# Tuning an antibody Fv against a HigA antidote protein

The target is a bacterial HigA family addiction module antidote protein.

Target sequence: MSLGKNQYLPDYVVSPGMVLEERLDAHGLTHAEFARRCDRSPQLISDIIAGKAPITRETAFQFESVLGVDASIWLGLEADYRRLSAVNSVELWRVVTVLFS

Starting Fv, with heavy and light chains each numbered sequentially: VH: EVQLQESGPSLVKPSQTLSLTCSVTGDSVIRKRWSWIRKFPGNKLEYMGYILPLGNTYYHPSLKSRISITRDTSKNQYYLQLNSVTTEDTATYYCASSSGDVWGAGTTVTVSS VL: DIVLTQSPATLSVTPGDSVSLSCRASQSVDNVLHWYQQKSHESPRLLIKYASTRESGIPSRFSGSGSGTDFTLSINSVETEDFGMYFCQQDYSRPPTFGGGTKLEIK

A model of the two together, with the target as the first chain:
Amino acid sequence: MSLGKNQYLPDYVVSPGMVLEERLDAHGLTHAEFARRCDRSPQLISDIIAGKAPITRETAFQFESVLGVDASIWLGLEADYRRLSAVNSVELWRVVTVLFS
Amino acid sequence: EVQLQESGPSLVKPSQTLSLTCSVTGDSVIRKRWSWIRKFPGNKLEYMGYILPLGNTYYHPSLKSRISITRDTSKNQYYLQLNSVTTEDTATYYCASSSGDVWGAGTTVTVSS
Amino acid sequence: DIVLTQSPATLSVTPGDSVSLSCRASQSVDNVLHWYQQKSHESPRLLIKYASTRESGIPSRFSGSGSGTDFTLSINSVETEDFGMYFCQQDYSRPPTFGGGTKLEIK
């Protein structure tokens, strides 16, 4: 499944949590089982999914180890999400389109 | 402030399909994992299933053959469909965020001839 | 399915008493155990998440402890508004399951 950028300009920002939830479901893992495999608390995993905690470099490598998705992809999703969430995401997508077209 | 509101029939006949709507305000239906939970007479709670931000679903194994959870992002709603109901499906149905911090008021559905 | 057994089924107390409610899991759920309150004619209200973390807006008289299979919800100095049903719920393993509940009622 393609992540993020292959969609038409959506009315929402694709968060790392949305992607993580989908990848966990694809692997048949609960938040708790994933947390155990990552050597992280279940609450941290839940907070990352909810957007209440960021994905750090160390966490991204743990995610890569368990899910097989490069750490750079997790860090890129996190960076894009934080940047776009600091601005109205619908307006940012429209502004970016105008400025770079 | 996130709010959830269930809507649908209060009476359904056996063998019919129960269809309920959860209207979400104050948050997007795609932003969270959203659940359906029911409470039977006698105070037993059953977690029926959920829908994930990207649209994939999980269903309780005992319901898997007859349950469907779907959503409409343009209306900011998600839905429960339960096929082939019996009197054992009589319960109060709740929509809730999967974290459990927000619940609808619940809607009581009676399955009776 | 992970079965959660709550005890006692009913707990009769006088306002001002301190009480403890028990939830035992049929297998380890680590700390992925949550507590809900449900009063008559209301929806459930999340009190404690991850065994011991109080949800925002929940009075400090509510506290949770435990891990693995044995969990406790403590209410220090019960107030009249605290009477109702209390449920534990695990989200460690699919399907998520609820305990049978403890009714906290006025003596």
């Amino acid at each position: 499944m393609s992540l993020g950028k292959n969609q038409y300009l959506p009315d929402y920002v694709v968060s790392p949590g949305m992607v993580l939830e989908e990848r966990l479901d694809a692997h048949g893992l609960t938040h708790a089982e994933f947390a155990r495999r990552c050597d992280r608390s279940p609450q941290l995993i839940s907070d990352i999914i909810a957007g209440k905690a960021p994905i750090t470099r160390e966490t991204a490598f743990q995610f890569e180890s368990v899910l097989g998705v490069d750490a750079s992809i997790w860090l890129g999703l996190e960076a894009d999400y934080r940047r776009l969430s600091a601005v109205n995401s619908v307006e940012l997508w429209r502004v970016v389109t105008v400025l770079f077209s | 402030e996130v709010q959830l509101q269930e809507s649908g029939p209060s009476l359904v006949k056996p063998s019919q399909t129960l269809s309920l709507t959860c209207s979400v305000t104050g948050d997007s239906v795609i932003r969270k994992r959203w659940s359906w939970i029911r409470k039977f007479p006698g105070n037993k709670l059953e977690y029926m299933g959920y829908i994930l931000p990207l649209g994939n679903t999980y269903y309780h194994p005992s319901l898997k053959s007859r349950i469907s959870i779907t959503r409409d992002t343009s209306k900011n709603q998600y839905y429960l469909q339960l096929n082939s109901v019996t009197t054992e499906d009589t319960a109060t149905y709740y929509c809730a965020s999967s974290s459990g911090d927000v619940w609808g008021a619940g809607t009581t559905v009676t399955v009776s001839s | 399915d992970i079965v959660l057994t709550q005890s006692p089924a009913t707990l009769s107390v006088t306002p001002g008493d301190s009480v403890s409610l028990s939830c035992r899991a049929s297998q380890s759920v680590d700390n992925v155990l949550h507590w809900y309150q449900q009063k008559s004619h209301e929806s459930p209200r999340l009190l404690i998440k991850y065994a011991s973390t109080r949800e925002s807006g929940i009075p400090s008289r509510f506290s949770g402890s435990g891990s693995g299979t044995d969990f406790t919800l403590s209410i220090n100095s019960v107030e009249t508004e605290d009477f109702g049903m209390y449920f534990c719920q695990q989200d460690y393993s699919r399907p998520p399951t609820f305990g049978g509940g403890t009714k906290l009622e006025i003596k």

All structures and binding effects here are computed rather than measured, and they could be mistaken.

## Trial 1: light K49R

Light Lys49, a framework residue, sits close to the like-charged target Lys52. Think of K49R as a predicted upgrade to binding; it becomes the current lead. Arginine remains near Lys52 but forms a salt bridge with target Asp47, probably thanks to its longer reach. This apparently outweighs a lost bridge between light Arg94 and target Asp25.

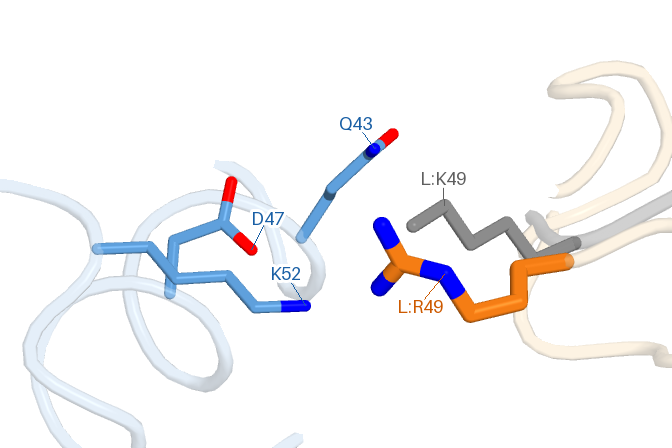
Light K49R near target Asp47 and Lys52, with the old side chain gray, the new one orange and target residues blue. In every panel, a dashed line is a polar contact in that particular model; the text counts only contacts that most of the models share.

## Trial 2: heavy Y58K

Heavy Tyr58, in CDR-H2, has no consistent target contact. The Y58K variant is predicted to bind about as well as the current lead, which stays. Lysine bridges to target Asp25, but heavy Leu52 leaves target Glu21 and light Tyr92 loses its hydrogen bond to target Arg36, so gains and losses may cancel.

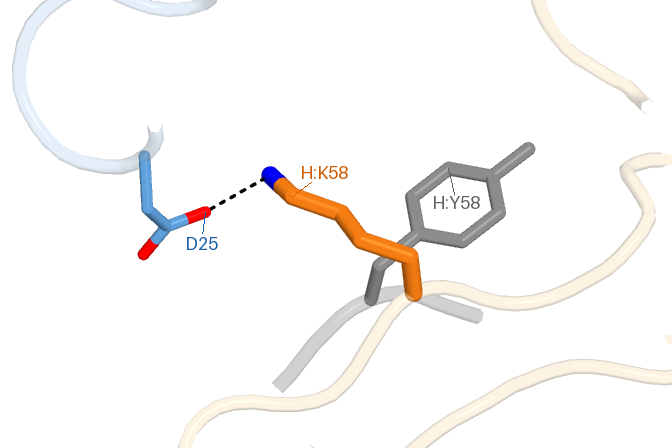
Heavy Y58K beside target Asp25.

## Trial 3: heavy P53H

Heavy Pro53, in CDR-H2, rests against target Met18 and Glu21. Looking at P53H, the predicted binding verdict is neutral, and proline stays. Histidine touches target Met18 and hydrogen-bonds with Glu21 and, through backbone, Glu22. That looks like a trade, since heavy Arg33 and Asn56 lose hydrogen bonds to target His31 and Asp25.

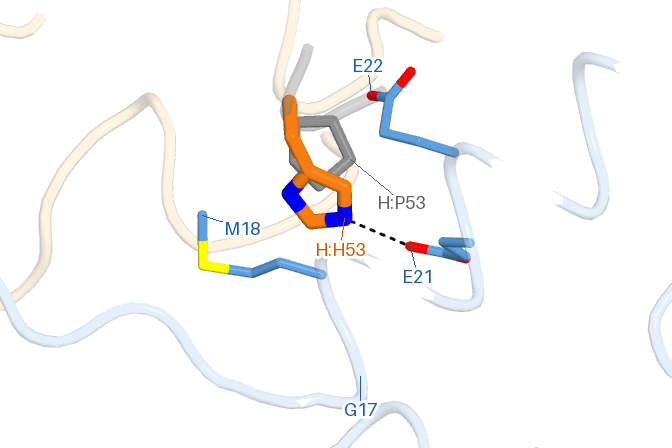
Heavy P53H with target Met18, Glu21 and Glu22.

## Trial 4: heavy L54Y

Heavy Leu54, also in CDR-H2, leans on target Glu22. With L54Y in place, the target is predicted to be engaged better than by the current lead, and the mutation is kept. Tyrosine leans on the same residue, so the contacts offer no clear explanation; its broad ring may cover this helix more fully.

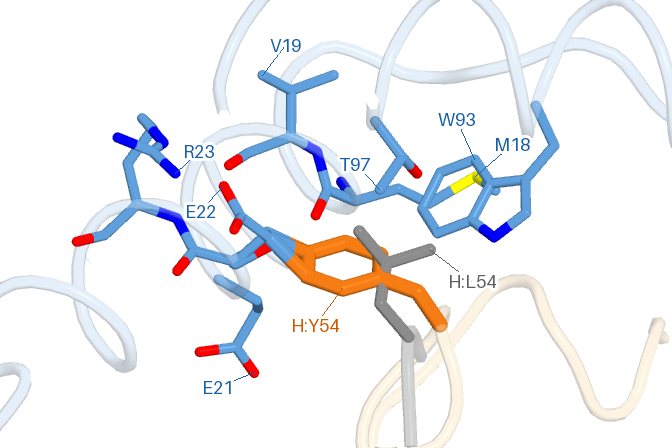
Heavy L54Y near target Met18, Glu21 and Glu22.

## Trial 5: heavy I30L and light R94K

Heavy Ile30 (CDR-H1) lies against target Tyr12, and light Arg94 (CDR-L3) against target Thr30. If both mutations were made, binding would be expected to suffer, so neither is kept. Both replacements retain their partners, but heavy Arg33 loses its hydrogen bond to target His31, and heavy Asn56 switches from target Asp25 to Glu22. These indirect changes may be the cost, though neither mutation is isolated.

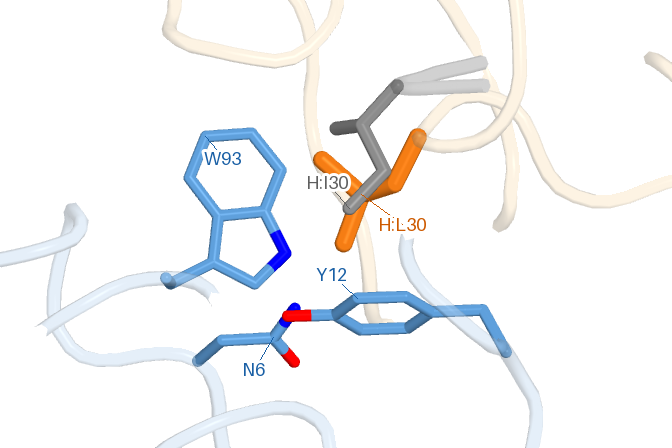
Heavy I30L beside target Tyr12.

## Trial 6: light D30L

Light Asp30, in CDR-L1, bridged to target Arg36 in the starting design but now only grazes it. Think of D30L as a large predicted downgrade; it is dropped. No reliable binding pose emerges. An acid near Arg36 may offer electrostatic attraction even without close contact, which leucine cannot supply.

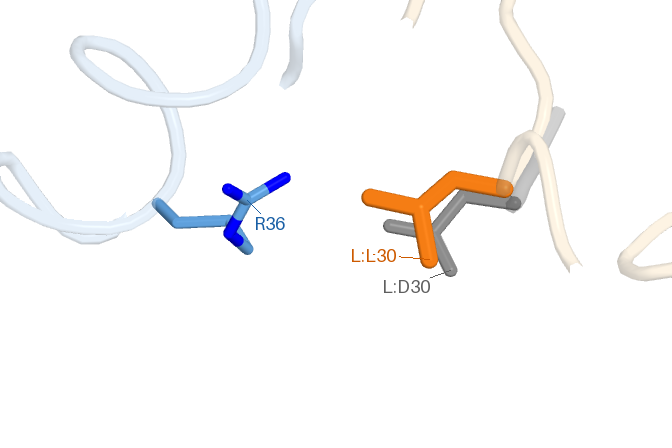
Light D30L, laid onto the earlier design's pose, near target Arg36.

## Trial 7: heavy R33Y and light N31D

Heavy Arg33 (CDR-H1) forms a salt bridge with target Glu21 and both touches and hydrogen-bonds to target His31. Light Asn31 (CDR-L1) just brushes target Pro42. The double variant is predicted to be a far worse binder than the current lead and is discarded. The model cannot place it with confidence. Losing the arginine's charge pairing is a plausible cause, but N31D may contribute.

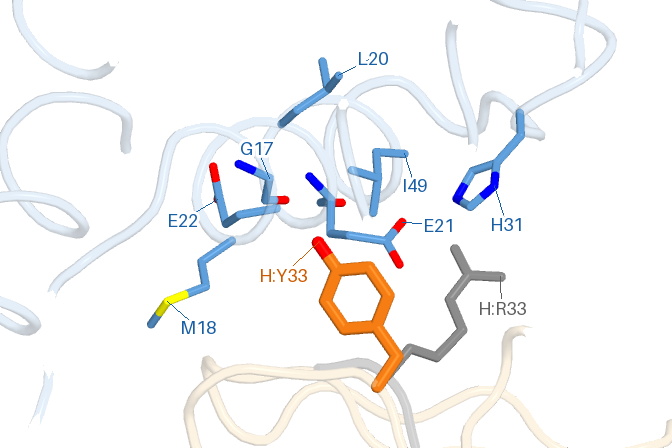
Heavy R33Y, laid onto the earlier design's pose, near target Glu21 and His31.

## Trial 8: heavy K32L, heavy N56S and light D30E

Heavy Lys32 (CDR-H1) has no stable partner, heavy Asn56 (CDR-H2) hydrogen-bonds to target Asp25, and light Asp30 skims target Arg36. Looking at the three together, the predicted verdict is favorable, and all enter the current lead.

The pose shifts. Heavy Leu32 meets target Ala50, heavy Ser56 keeps the Asp25 bond, and light Glu30 lightly touches target Pro42. Heavy Ile30 also reaches target Met18, and heavy Asp101 in CDR-H3 bridges to target Lys52. The new fit may explain the gain, but no single mutation can be credited.

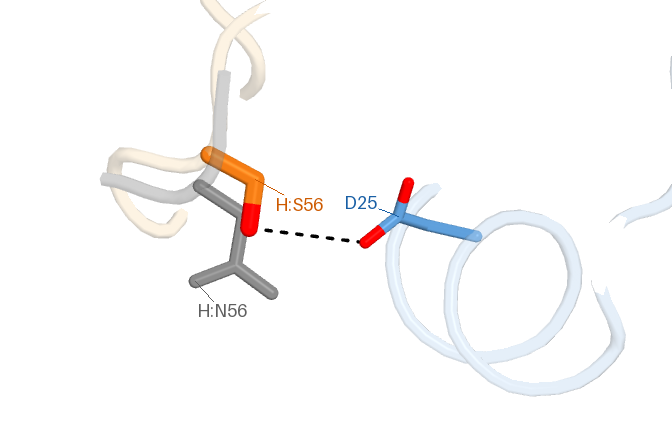
Heavy N56S beside target Asp25.

## Trial 9: heavy R31Y

Heavy Arg31, in CDR-H1, lies along target Met18 and hydrogen-bonds to the backbone of target Ala50. With R31Y in place, predicted engagement is far worse, so arginine stays. The variant has no dependable pose. A rigid ring probably cannot copy the way a long, flexible arginine both packs and reaches a backbone carbonyl.

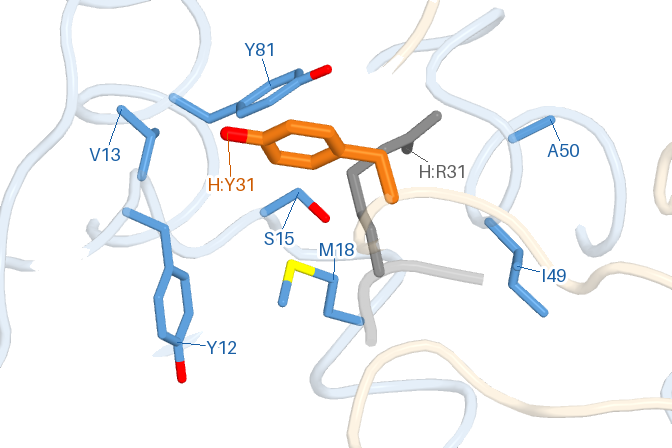
Heavy R31Y near target Met18 and Ala50.

## Trial 10: heavy L52P

Heavy Leu52, in CDR-H2, sits against target Asp25. If L52P were made, predicted binding would be severely compromised, so it is rejected. Proline makes no lasting contact, and heavy Ser56 swaps its hydrogen bond to Asp25 for one involving backbone. Proline likely reaches too little of the target and may distort the loop.

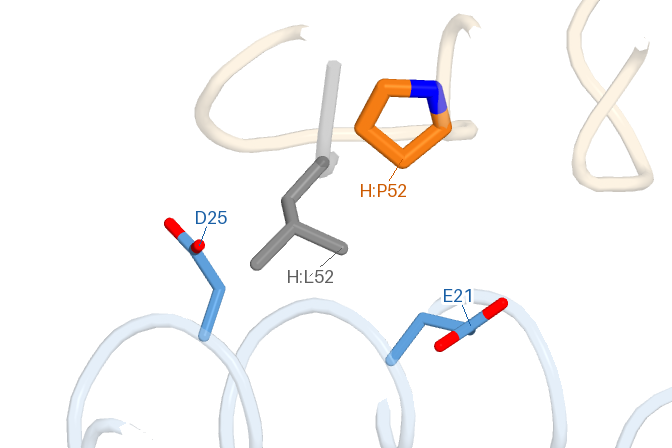
Heavy L52P near target Glu21 and Asp25.

## Trial 11: heavy L52I and heavy Y58K

Heavy Leu52 contacts target Asp25, while heavy Tyr58 still lacks a regular partner. Think of L52I with Y58K as a predicted upgrade; both join the current lead. Isoleucine preserves the packing, and lysine adds a salt bridge to Asp25. Y58K alone was neutral in trial 2, so the gain could reflect isoleucine, the combination or the intervening mutations.

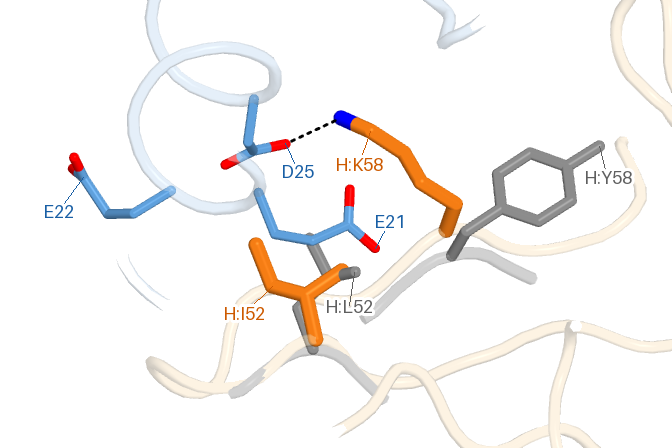
Heavy L52I and Y58K near target Glu21, Glu22 and Asp25.

## Trial 12: light Y92F

Light Tyr92, in CDR-L3, covers target Ala32 and hydrogen-bonds to target Arg36. The Y92F variant is predicted to be about as good a binder as the current lead, which is retained. Phenylalanine still covers Ala32, but the hydrogen bond goes, as does a salt bridge that light Glu30 makes with Arg36 in the current lead. The hydroxyl seems dispensable.

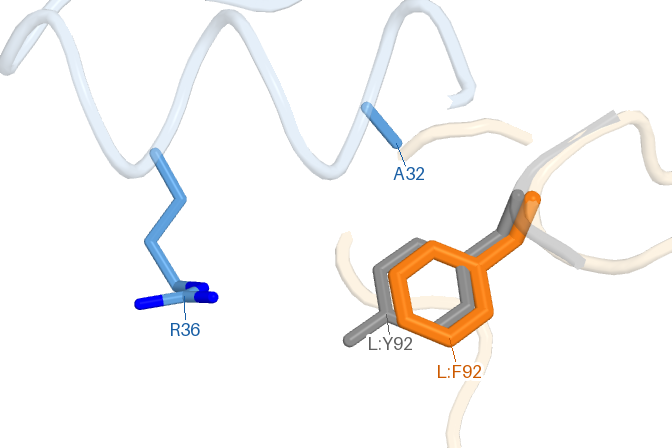
Light Y92F with target Ala32 and Arg36.

## Trial 13: heavy I30F, light Y50R and light T53I

Heavy Ile30 touches target Tyr12 and Met18. In CDR-L2, light Tyr50 spans target Pro42, Gln43 and Ser46, hydrogen-bonding to the serine, while light Thr53 touches and hydrogen-bonds to Gln43. Looking at this trio, the predicted verdict is strongly unfavorable, and none is kept. No trustworthy pose results. Disrupting the CDR-L2 grip on this helix could be responsible, as could crowding by phenylalanine.

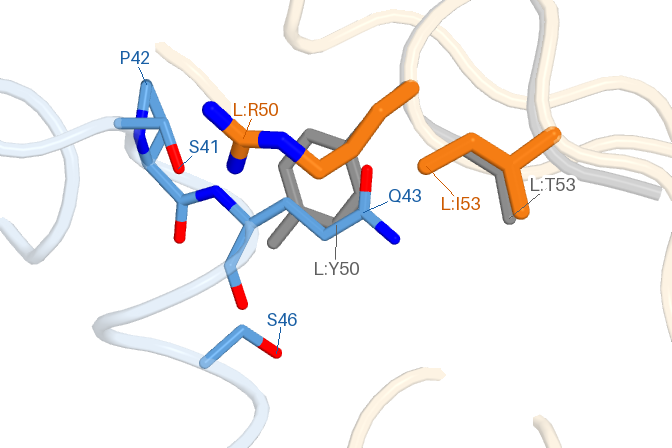
Light Y50R and T53I, laid onto the earlier design's pose, near target Pro42, Gln43 and Ser46.

## Trial 14: light Y92L

Light Tyr92 again starts against target Ala32, bonded to target Arg36. With Y92L in place, the target is predicted to be engaged less well, so tyrosine remains. Leucine makes only glancing contact with target Thr30, Ala32 and Arg36. Since phenylalanine was tolerated, the aromatic ring's size and shape seem to matter more than hydrophobicity alone.

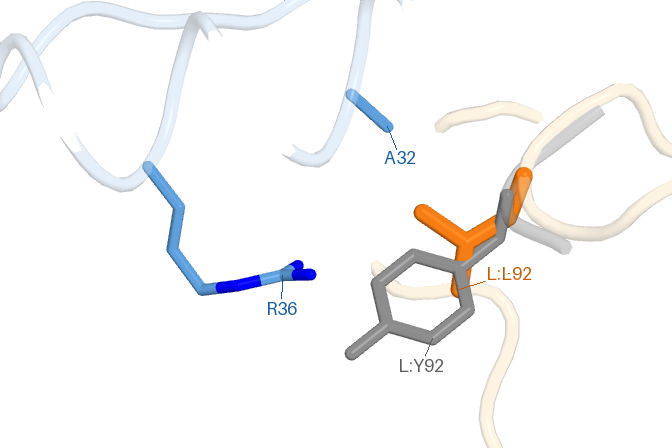
Light Y92L with target Ala32 and Arg36.

## Trial 15: heavy I30E, I52T and S56N

Heavy Ile30 contacts target Tyr12 and Met18, heavy Ile52 presses on target Asp25, and heavy Ser56 hydrogen-bonds to that aspartate. If all three mutations were made, predicted binding would fall sharply, so they are set aside. Glutamate keeps Tyr12 but loses Met18, threonine scarcely reaches Asp25, and asparagine both touches and bonds to it. Reduced nonpolar packing is a likely cause, though the effects cannot be separated.

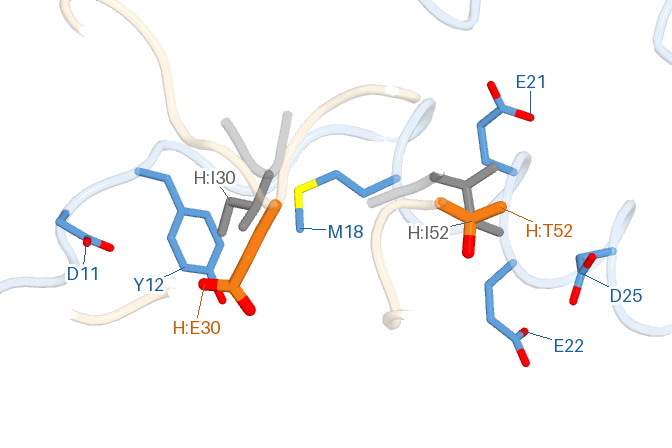
Heavy I30E and I52T near target Tyr12, Met18 and Asp25.

## Trial 16: heavy S56Y, light Y92D and light R94L

Heavy Ser56 bonds to target Asp25, light Tyr92 engages target Ala32 and Arg36, and light Arg94 rests on target Thr30. Think of this combination as a large predicted downgrade; the current lead stands.

The pose moves. Heavy Tyr56 lies on target Glu22 instead, light Asp92 bridges to Arg36 but leaves Ala32, and light Leu94 keeps Thr30. Heavy Arg31 loses its bond to target Ala50, and light Tyr50 its packing on target Ser46. The new salt bridge apparently cannot offset these combined losses.

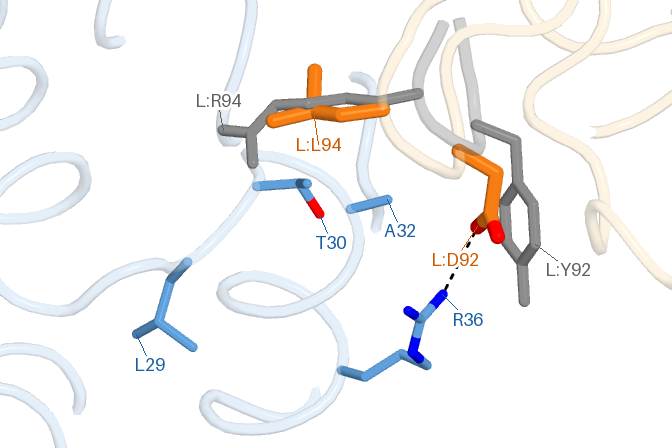
Light Y92D and R94L near target Thr30, Ala32 and Arg36.

## The overall best design

The best design comes from trial 11 and carries heavy K32L, L52I, L54Y, N56S and Y58K, plus light D30E and K49R. It is predicted to bind far better than the starting Fv, with moderate confidence in the modelled interface.

Final sequence: VH: EVQLQESGPSLVKPSQTLSLTCSVTGDSVIRLRWSWIRKFPGNKLEYMGYIIPYGSTKYHPSLKSRISITRDTSKNQYYLQLNSVTTEDTATYYCASSSGDVWGAGTTVTVSS VL: DIVLTQSPATLSVTPGDSVSLSCRASQSVENVLHWYQQKSHESPRLLIRYASTRESGIPSRFSGSGSGTDFTLSINSVETEDFGMYFCQQDYSRPPTFGGGTKLEIK

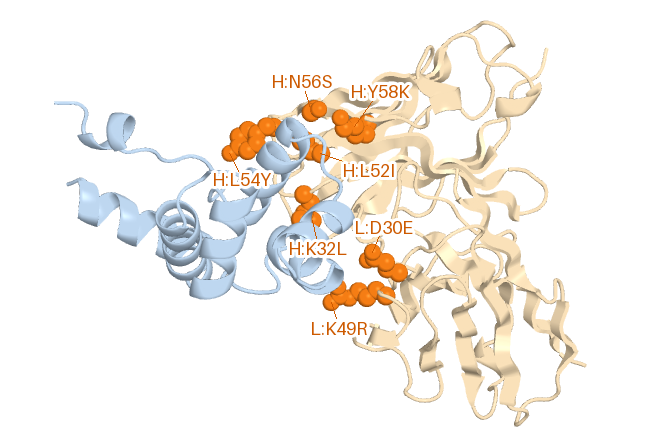
The whole final complex, with the target pale blue, the binder pale orange and side chains that differ from the start as orange spheres.

## What this target wants from a binder

The predictions favor positive side chains facing the target's acids: heavy Arg33 at Glu21, heavy Lys58 at Asp25 and light Arg49 at Asp47. Acids suit its basic residues, with light Glu30 at Arg36 and heavy Asp101 at Lys52.

They also favor close packing around those pairs. On the heavy chain, that means aliphatic residues at 30, 32 and 52, arginine at 31 reaching target Met18 and Ala50, tyrosine at 54 over target Glu22, and a small hydrogen-bonding residue at 56. On the light chain, it means an aromatic ring at 92 over target Ala32, with Tyr50 and Thr53 along the target helix bearing Pro42, Gln43 and Ser46. Several of these preferences rest only on combined mutations.

The predictions argue against leucine at light 30 or 92, tyrosine at heavy 31 and proline at heavy 52, and, less directly, against replacing heavy Arg33 or light Tyr50. Above all, avoid adding a salt bridge or hydrogen bond at the expense of existing contacts, since such trades often bring no predicted gain.